Researcher: The starting design is a nanobody against a bacterial DUF5615 domain-containing protein.

Target: MRLKVDENLPEEVAELLRQAGHDASTVLEQGLGGRADPDIARVCATEGRALLTLDVDFANVRRYSPSDYQGLIVMRLARQDKPHVLGVVRRLIALLEREPVERRLWIVEEERVRVRE

Nanobody: EVQLLESGGGEVQPGGSLRLSCAASGFTFRLYTMSWYRQAPGKQREWVSTIFSSGSTNYAESVKGRFTISRDNAKNTLYLQMSSLRAEDTAVYYCAKSRLELLGDYRWASYKPYWGQGTLVTVKP

This is the structural model for those sequences.
Amino acid sequence: MRLKVDENLPEEVAELLRQAGHDASTVLEQGLGGRADPDIARVCATEGRALLTLDVDFANVRRYSPSDYQGLIVMRLARQDKPHVLGVVRRLIALLEREPVERRLWIVEEERVRVRE
Amino acid sequence: EVQLLESGGGEVQPGGSLRLSCAASGFTFRLYTMSWYRQAPGKQREWVSTIFSSGSTNYAESVKGRFTISRDNAKNTLYLQMSSLRAEDTAVYYCAKSRLELLGDYRWASYKPYWGQGTLVTVKP
Repeated sequence: MRLKVDENLPEEVAELLRQAGHDASTVLEQGLGGRADPDIARVCATEGRALLTLDVDFANVRRYSPSDYQGLIVMRLARQDKPHVLGVVRRLIALLEREPVERRLWIVEEERVRVRE
Repeated sequence: EVQLLESGGGEVQPGGSLRLSCAASGFTFRLYTMSWYRQAPGKQREWVSTIFSSGSTNYAESVKGRFTISRDNAKNTLYLQMSSLRAEDTAVYYCAKSRLELLGDYRWASYKPYWGQGTLVTVKP
């Protein structure tokens, strides 16, 4: 699938997604670093990309309606060090091959995925 | 209630072909992502292939180029066309319905889709 990787994630996340056969683009590679959240969301919608981010503000369904996006994937983790994040991303990648995220909000935690719309 | 009924399994020689079917009921089939899984004796159940409601497909690396997943939404039926079968393809094959299309909280340790009863495919050595 096509994804946008937010700047708050390790760059290795995009590499893991690409190795799994996804079309991953990063906010930083597009020169969008430091842009406001609504701008990043608009770019994802315009490009037809699901957003993968650590920023929990994207989990606000009243501000970012999941029906307007190809997927909103918000990682809400107790720890944000690189090895921990990558471990959760590997599990997320397997799930993306099997379960639809289009027009859904996934809140991804260490022990569960919460699905909202 | 969700019901998934697999059929089409059997014995086949290496290099042979089989077509598995799964009759689905108890949900609006065309709206849901469907998958095939398999479980060889003494092994964990493993993912084989997925077809999304959009018609997009994904395959496990071990079956790419040999297996084709498809669906007939008018008949509420999921298919798996298997060709170039090998001994390592011997397993019980399960039709599965996606669970994450529903709103809710899903723990990784207990995550599983809805399963059918399975159909046995045996590829003779």

Numbering each chain sequentially, how does the binder sit?

Modeller: Its CDR3 runs along a target strand, Gly104 and Tyr106 pairing backbones with target Val115 and Val113. Binder Trp108 lies between that strand and a helix, Asp105 forms salt bridges with target Arg114 and Arg116, and CDR2 covers target Glu97 to Pro100. Every structure here, and every gain or loss, is computed rather than measured.

Researcher: Each step edits the parent, the best design so far. Does Asn58Arg/Leu103Tyr bring stronger binding?

Modeller: No, predicted binding weakens. In the parent, Asn58 hydrogen-bonds to the backbone of target Glu97, and Leu103 rests on target Val115, Arg116 and Glu117. The variant cannot be placed reliably, and neither edit can be singled out.

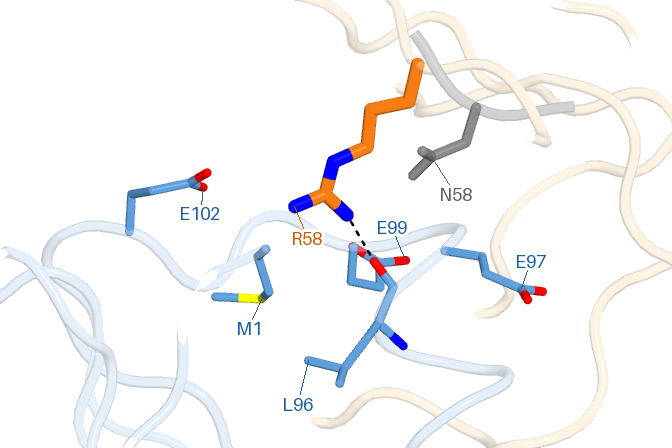
Asn58Arg, with the old side chain gray, the new one orange, and target residues including Leu96 and Glu97 blue. Here and below, any dashes link polar atoms that lie close in one sampled model; the text goes by what most predictions agree on, which may be fewer bonds.

Researcher: Does Arg99Glu/Tyr106Val make the binder stick better?

Modeller: No, modelled binding is worse, with no dependable pose. Valine may cover target Val115 less well than tyrosine, and the new glutamate may repel target Glu99, which the arginine only grazes.

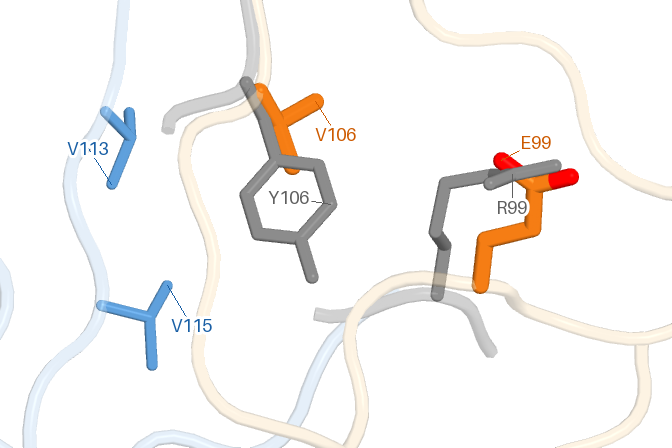
Tyr106Val and Arg99Glu, with target Val113 and Val115.

Researcher: Is binding preserved with Glu101Asp/Gly104Ala?

Modeller: No, it is predicted to fall, and the pose is uncertain. Binder Glu101 leans on target Pro100, while Gly104 bonds through its backbone to target Val115 and Arg116. An added methyl might crowd that pairing, or aspartate might be too short.

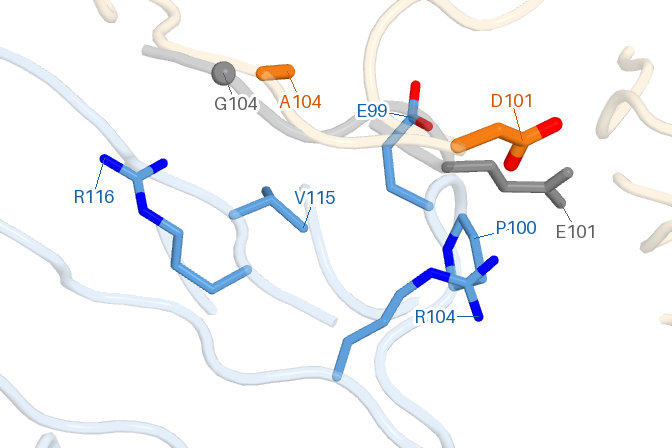
Gly104Ala and Glu101Asp, with target Pro100, Val115 and Arg116.

Researcher: Does Tyr111Leu favour binding or disfavour it?

Modeller: It favours predicted binding and is kept. Tyrosine touches target Leu95 and hydrogen-bonds to target Glu99. Leucine gives up that bond, retains Leu95, reaches target Val113 and makes a backbone hydrogen bond to target Arg98. A compact aliphatic group seems to suit this hydrophobic patch. Meanwhile, binder Thr50 takes over Asn58's bond to target Glu97.

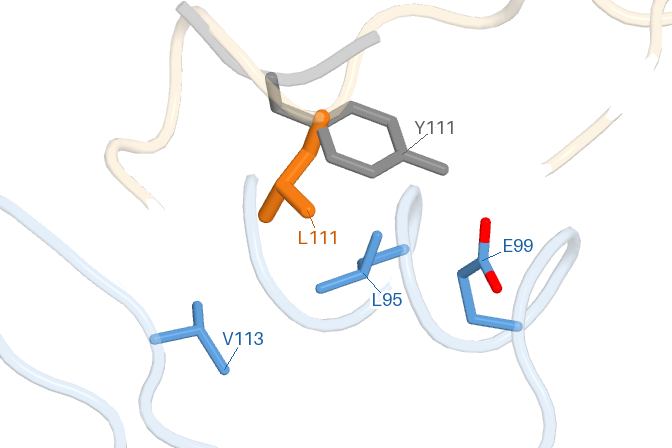
Tyr111Leu, with target Leu95, Glu99 and Val113.

Researcher: With Leu103Tyr/Pro113Gln, does the binder become less sticky?

Modeller: Yes, far less in the prediction, and its placement is unresolved. Tyrosine may fit poorly at the end of the target strand, while glutamine removes a rigid proline that lies against target Arg98.

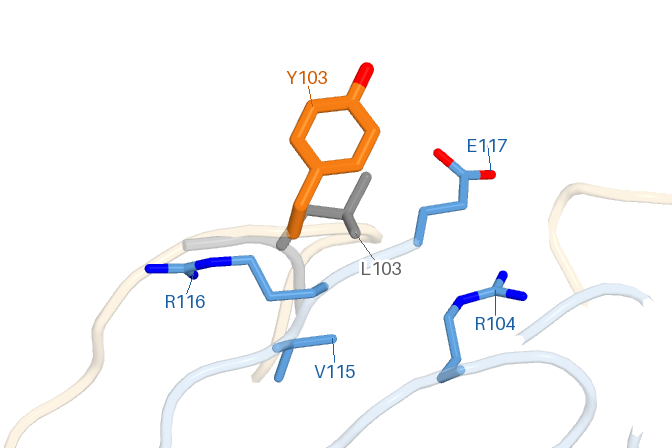
Leu103Tyr, with target Val115, Arg116 and Glu117.

Researcher: Does Leu100Ile/Arg107Glu bind more strongly than the parent?

Modeller: Yes, stronger binding is predicted, and both edits carry forward. Binder Leu100 has no stable contact in this parent, whereas isoleucine meets target Glu99, Trp106 and Val115 and bonds to Glu99 through its backbone. The charge reversal moves a salt bridge from target Glu111 to Arg112, though Glu111 remains close enough to repel. Either edit could supply the gain.

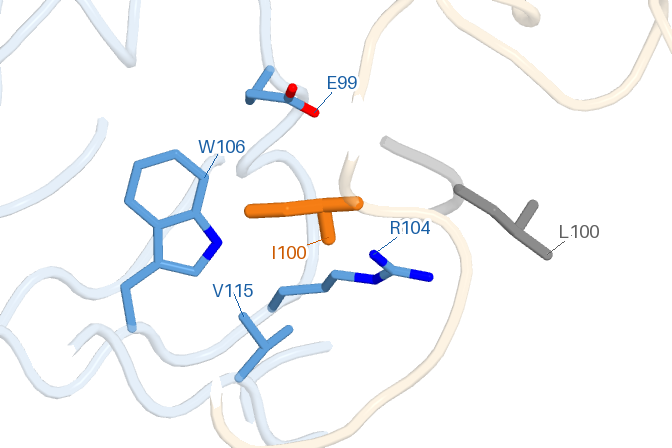
Leu100Ile, with the old binder laid onto the new pose beside target Glu99, Trp106 and Val115.

Researcher: Does Trp108Gln help it stick?

Modeller: No, computed binding is much worse, and no trustworthy pose emerges. The tryptophan contacts target Arg91, Leu95, Val108 and Glu111 to Val113, and hydrogen-bonds to the target backbone at Glu109 to Glu111. Smaller, polar glutamine presumably cannot fill that space.

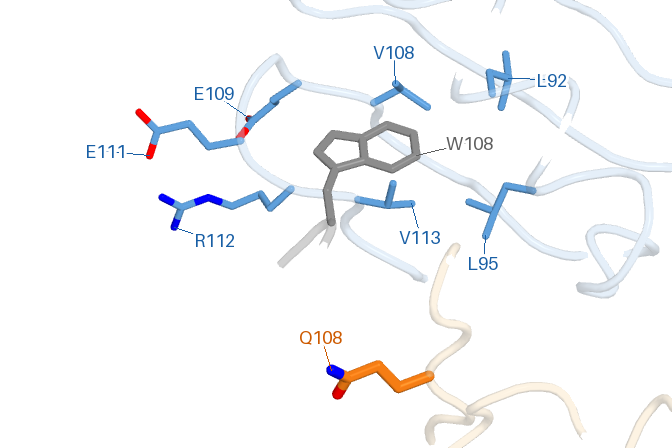
Trp108Gln laid onto the parent's pose, with target Leu95, Val108 and Val113.

Researcher: Does binding survive Thr33Leu/Arg99Leu/Trp108Met?

Modeller: It is predicted to drop sharply, leaving the new contacts unclear. In the parent, Thr33 skims target Arg98 and Pro100, and Arg99's backbone bonds to target Glu99. Methionine lacks tryptophan's broad ring and its hydrogen-bond donor, a plausible cause that three simultaneous edits cannot establish.

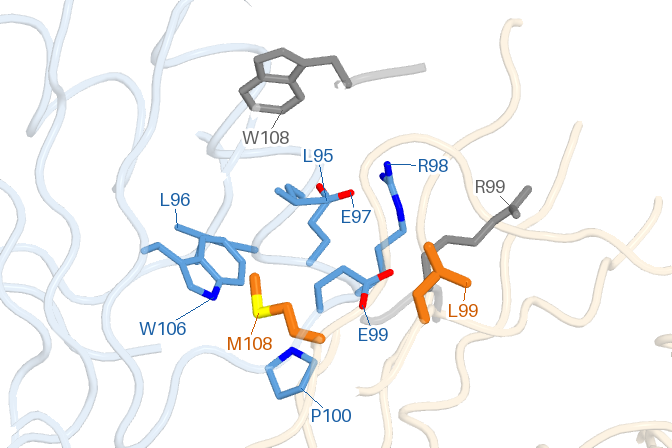
Trp108Met and Arg99Leu laid onto the parent's pose, with target Leu95, Arg98 and Glu99.

Researcher: Is Asn58Arg/Lys112Glu favourable or unfavourable?

Modeller: Favourable for modelled binding, so this becomes the parent. Binder Asn58 by now only brushes target Met1, while the longer arginine hydrogen-bonds to the backbone of target Leu96. Binder position 112 scarcely meets target Arg98 either way, though a negative charge may suit that neighbour. Asn58Arg's earlier loss may therefore reflect its partner edit or the different parent.

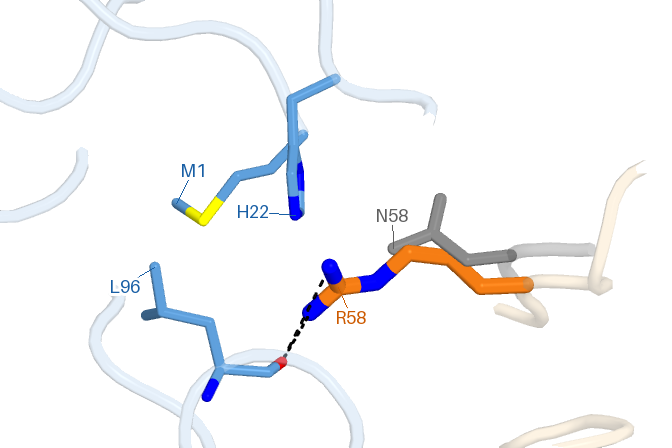
Asn58Arg, with target Met1, His22 and Leu96.

Researcher: Does Glu101Tyr/Trp108Phe make it less sticky?

Modeller: Yes, much less by prediction, with no settled pose. Phenylalanine is aromatic but smaller than tryptophan and has no ring NH, so aromaticity alone may be insufficient. Replacing binder Glu101, whose backbone bonds to target Arg104, could also contribute.

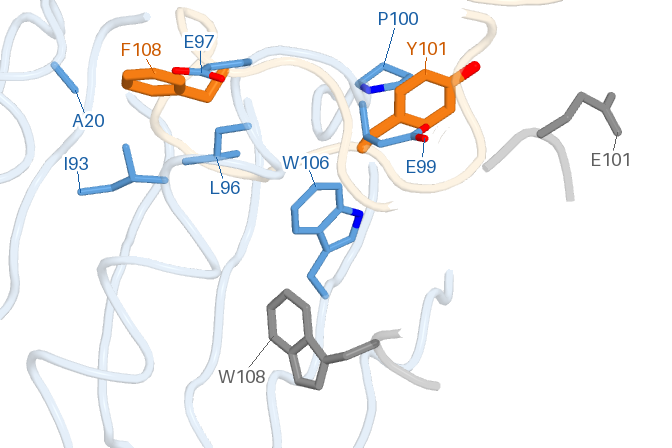
Trp108Phe and Glu101Tyr laid onto the parent's pose, with target Leu96, Glu99 and Trp106.

Researcher: Does Phe52Val/Asp105Glu strengthen binding?

Modeller: No, computed binding weakens. Valine loses phenylalanine's contact with target Pro100. Glutamate keeps the salt bridge to target Arg114 but loses the one to Arg116, which also loses its bond to binder Gly104. The acid's length may matter as well as its charge.

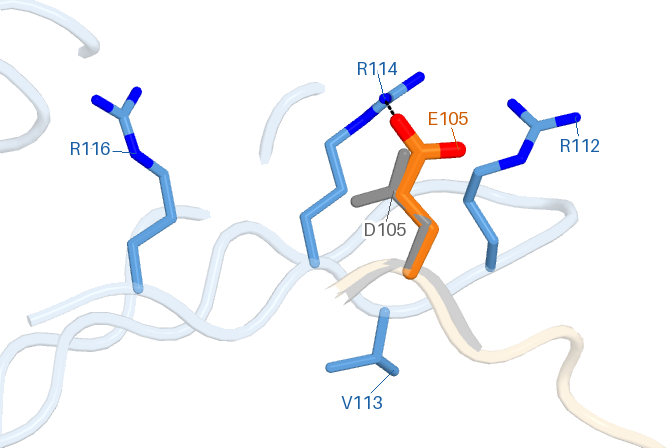
Asp105Glu, with target Arg114 and Arg116.

Researcher: Does Leu103Tyr/Pro113Trp stick better?

Modeller: No, it is predicted to bind far worse, and its position is doubtful. Bulky rings replace the leucine on target Val115 to Glu117 and the proline on target Arg98. Both might crowd the interface, although tyrosine's effect is again not isolated.

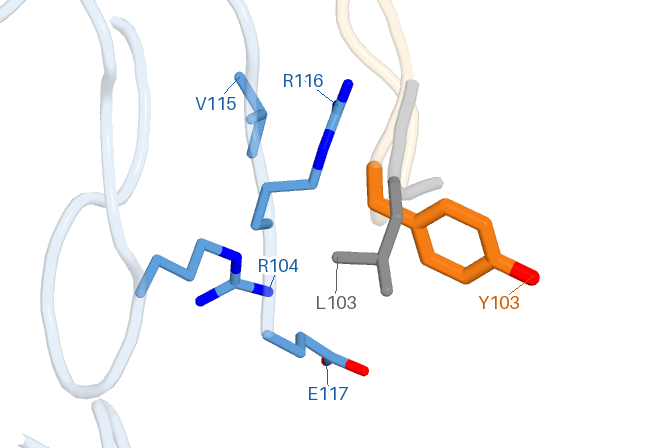
Leu103Tyr, with target Arg104 and Val115 to Glu117.

Researcher: Is binding maintained with Glu107Leu/Pro113Asn?

Modeller: No, expected binding falls steeply, without a reliable structure. Binder Glu107 now only skirts target Glu111 and Arg112, while Pro113 still rests on target Arg98. Three different proline replacements accompany large losses, suggesting that its ring shapes the loop, though each comes with another edit.

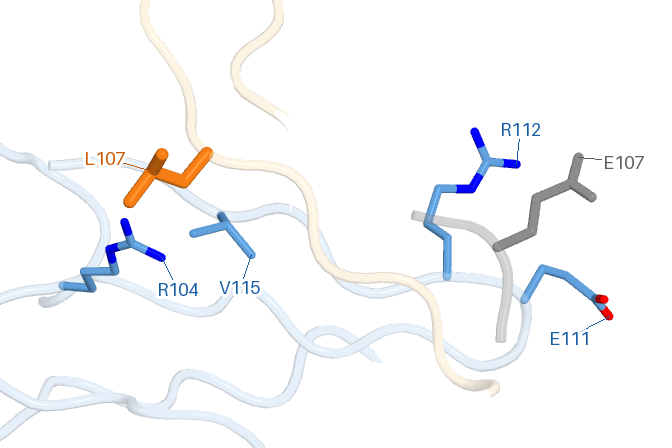
Glu107Leu laid onto the parent's pose, with target Glu111 and Arg112.

Researcher: Does Ser98Asn favour or disfavour binding?

Modeller: It strongly disfavours predicted binding. Serine hardly reaches target Arg98 and Glu99, whereas asparagine presses against both and hydrogen-bonds to Arg98's backbone. These added contacts do not explain the loss.

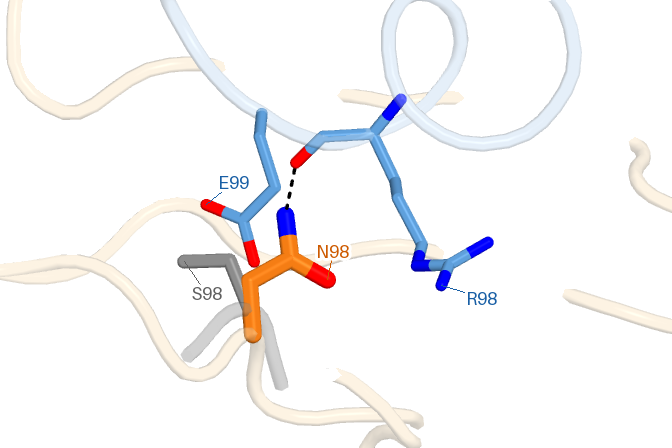
Ser98Asn, with target Arg98 and Glu99.

Researcher: With Arg30Ser/Thr33Ser/Ser98Asn, is the binder less sticky?

Modeller: No, it is modelled as stickier, and all three edits stay. Asn98 again bonds to the backbone of target Arg98, and binder Thr50 and Phe52 gain contacts with target Arg98 and Glu99, respectively. Binder position 30 has no lasting contact before or after, and position 33 only grazes the target. Since Ser98Asn alone loses, one or both serines make the difference; perhaps the smaller Ser33 leaves room for asparagine.

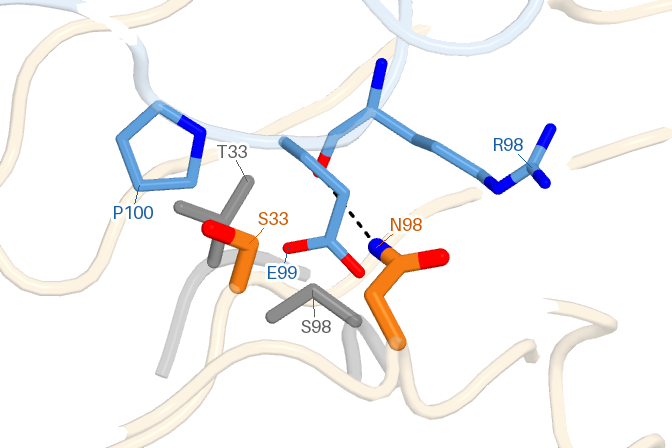
Ser98Asn and Thr33Ser, with target Arg98, Glu99 and Pro100.

Researcher: Does Thr50Ile/Asp105Lys bring stronger binding?

Modeller: No, predicted binding weakens greatly, and the complex is poorly defined. Isoleucine lacks the hydroxyl that probably supplies Thr50's bond to target Glu97. Lysine puts a positive charge where aspartate bridges target Arg114 and Arg116, so repulsion is likely.

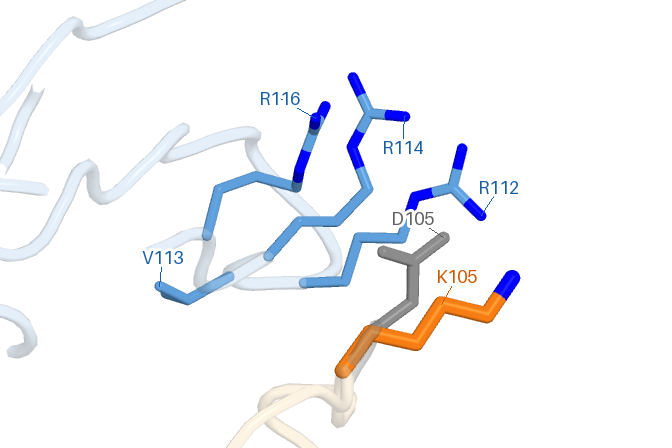
Asp105Lys, with target Arg114 and Arg116.

Researcher: Which design comes out best?

Modeller: The one carrying Arg30Ser/Thr33Ser/Asn58Arg/Ser98Asn/Leu100Ile/Arg107Glu/Tyr111Leu/Lys112Glu. It has a confidently modelled interface and is predicted to bind far better than the start.

Its sequence is: EVQLLESGGGEVQPGGSLRLSCAASGFTFSLYSMSWYRQAPGKQREWVSTIFSSGSTRYAESVKGRFTISRDNAKNTLYLQMSSLRAEDTAVYYCAKNRIELLGDYEWASLEPYWGQGTLVTVKP

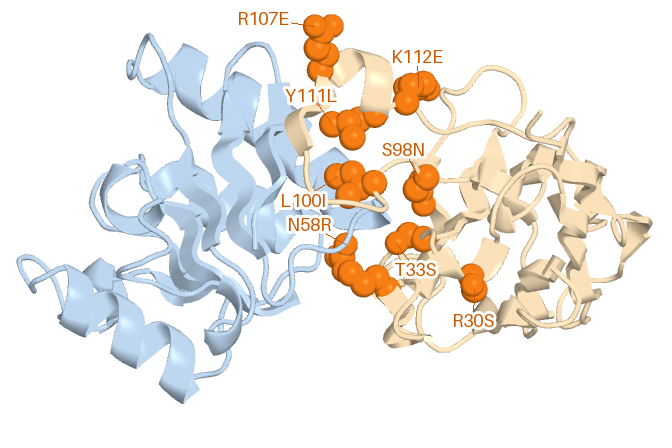
The whole final complex, with the target pale blue, the binder pale orange and side chains that differ from the start as orange spheres.

Researcher: What does this target want from a binder?

Modeller: The predictions favour a CDR3 paired with the target strand through Gly104 and Tyr106, with tryptophan at 108 between helix and strand and a short acid at 105 facing two arginines. Around these, they favour aliphatic side chains at binder positions 100, 103 and 111, and proline at 113. In CDR2, Thr50 and Arg58 offer hydrogen bonds to the target backbone, and Phe52 covers target Pro100.

They disfavour glutamine at 108, and asparagine at 98 without the accompanying serine edits. Less certainly, because the edits come combined, they argue against other smaller residues at 108, shrinking 52 or 106, enlarging 103 or 104, replacing Pro113, and lengthening the acid at 105 or reversing its charge.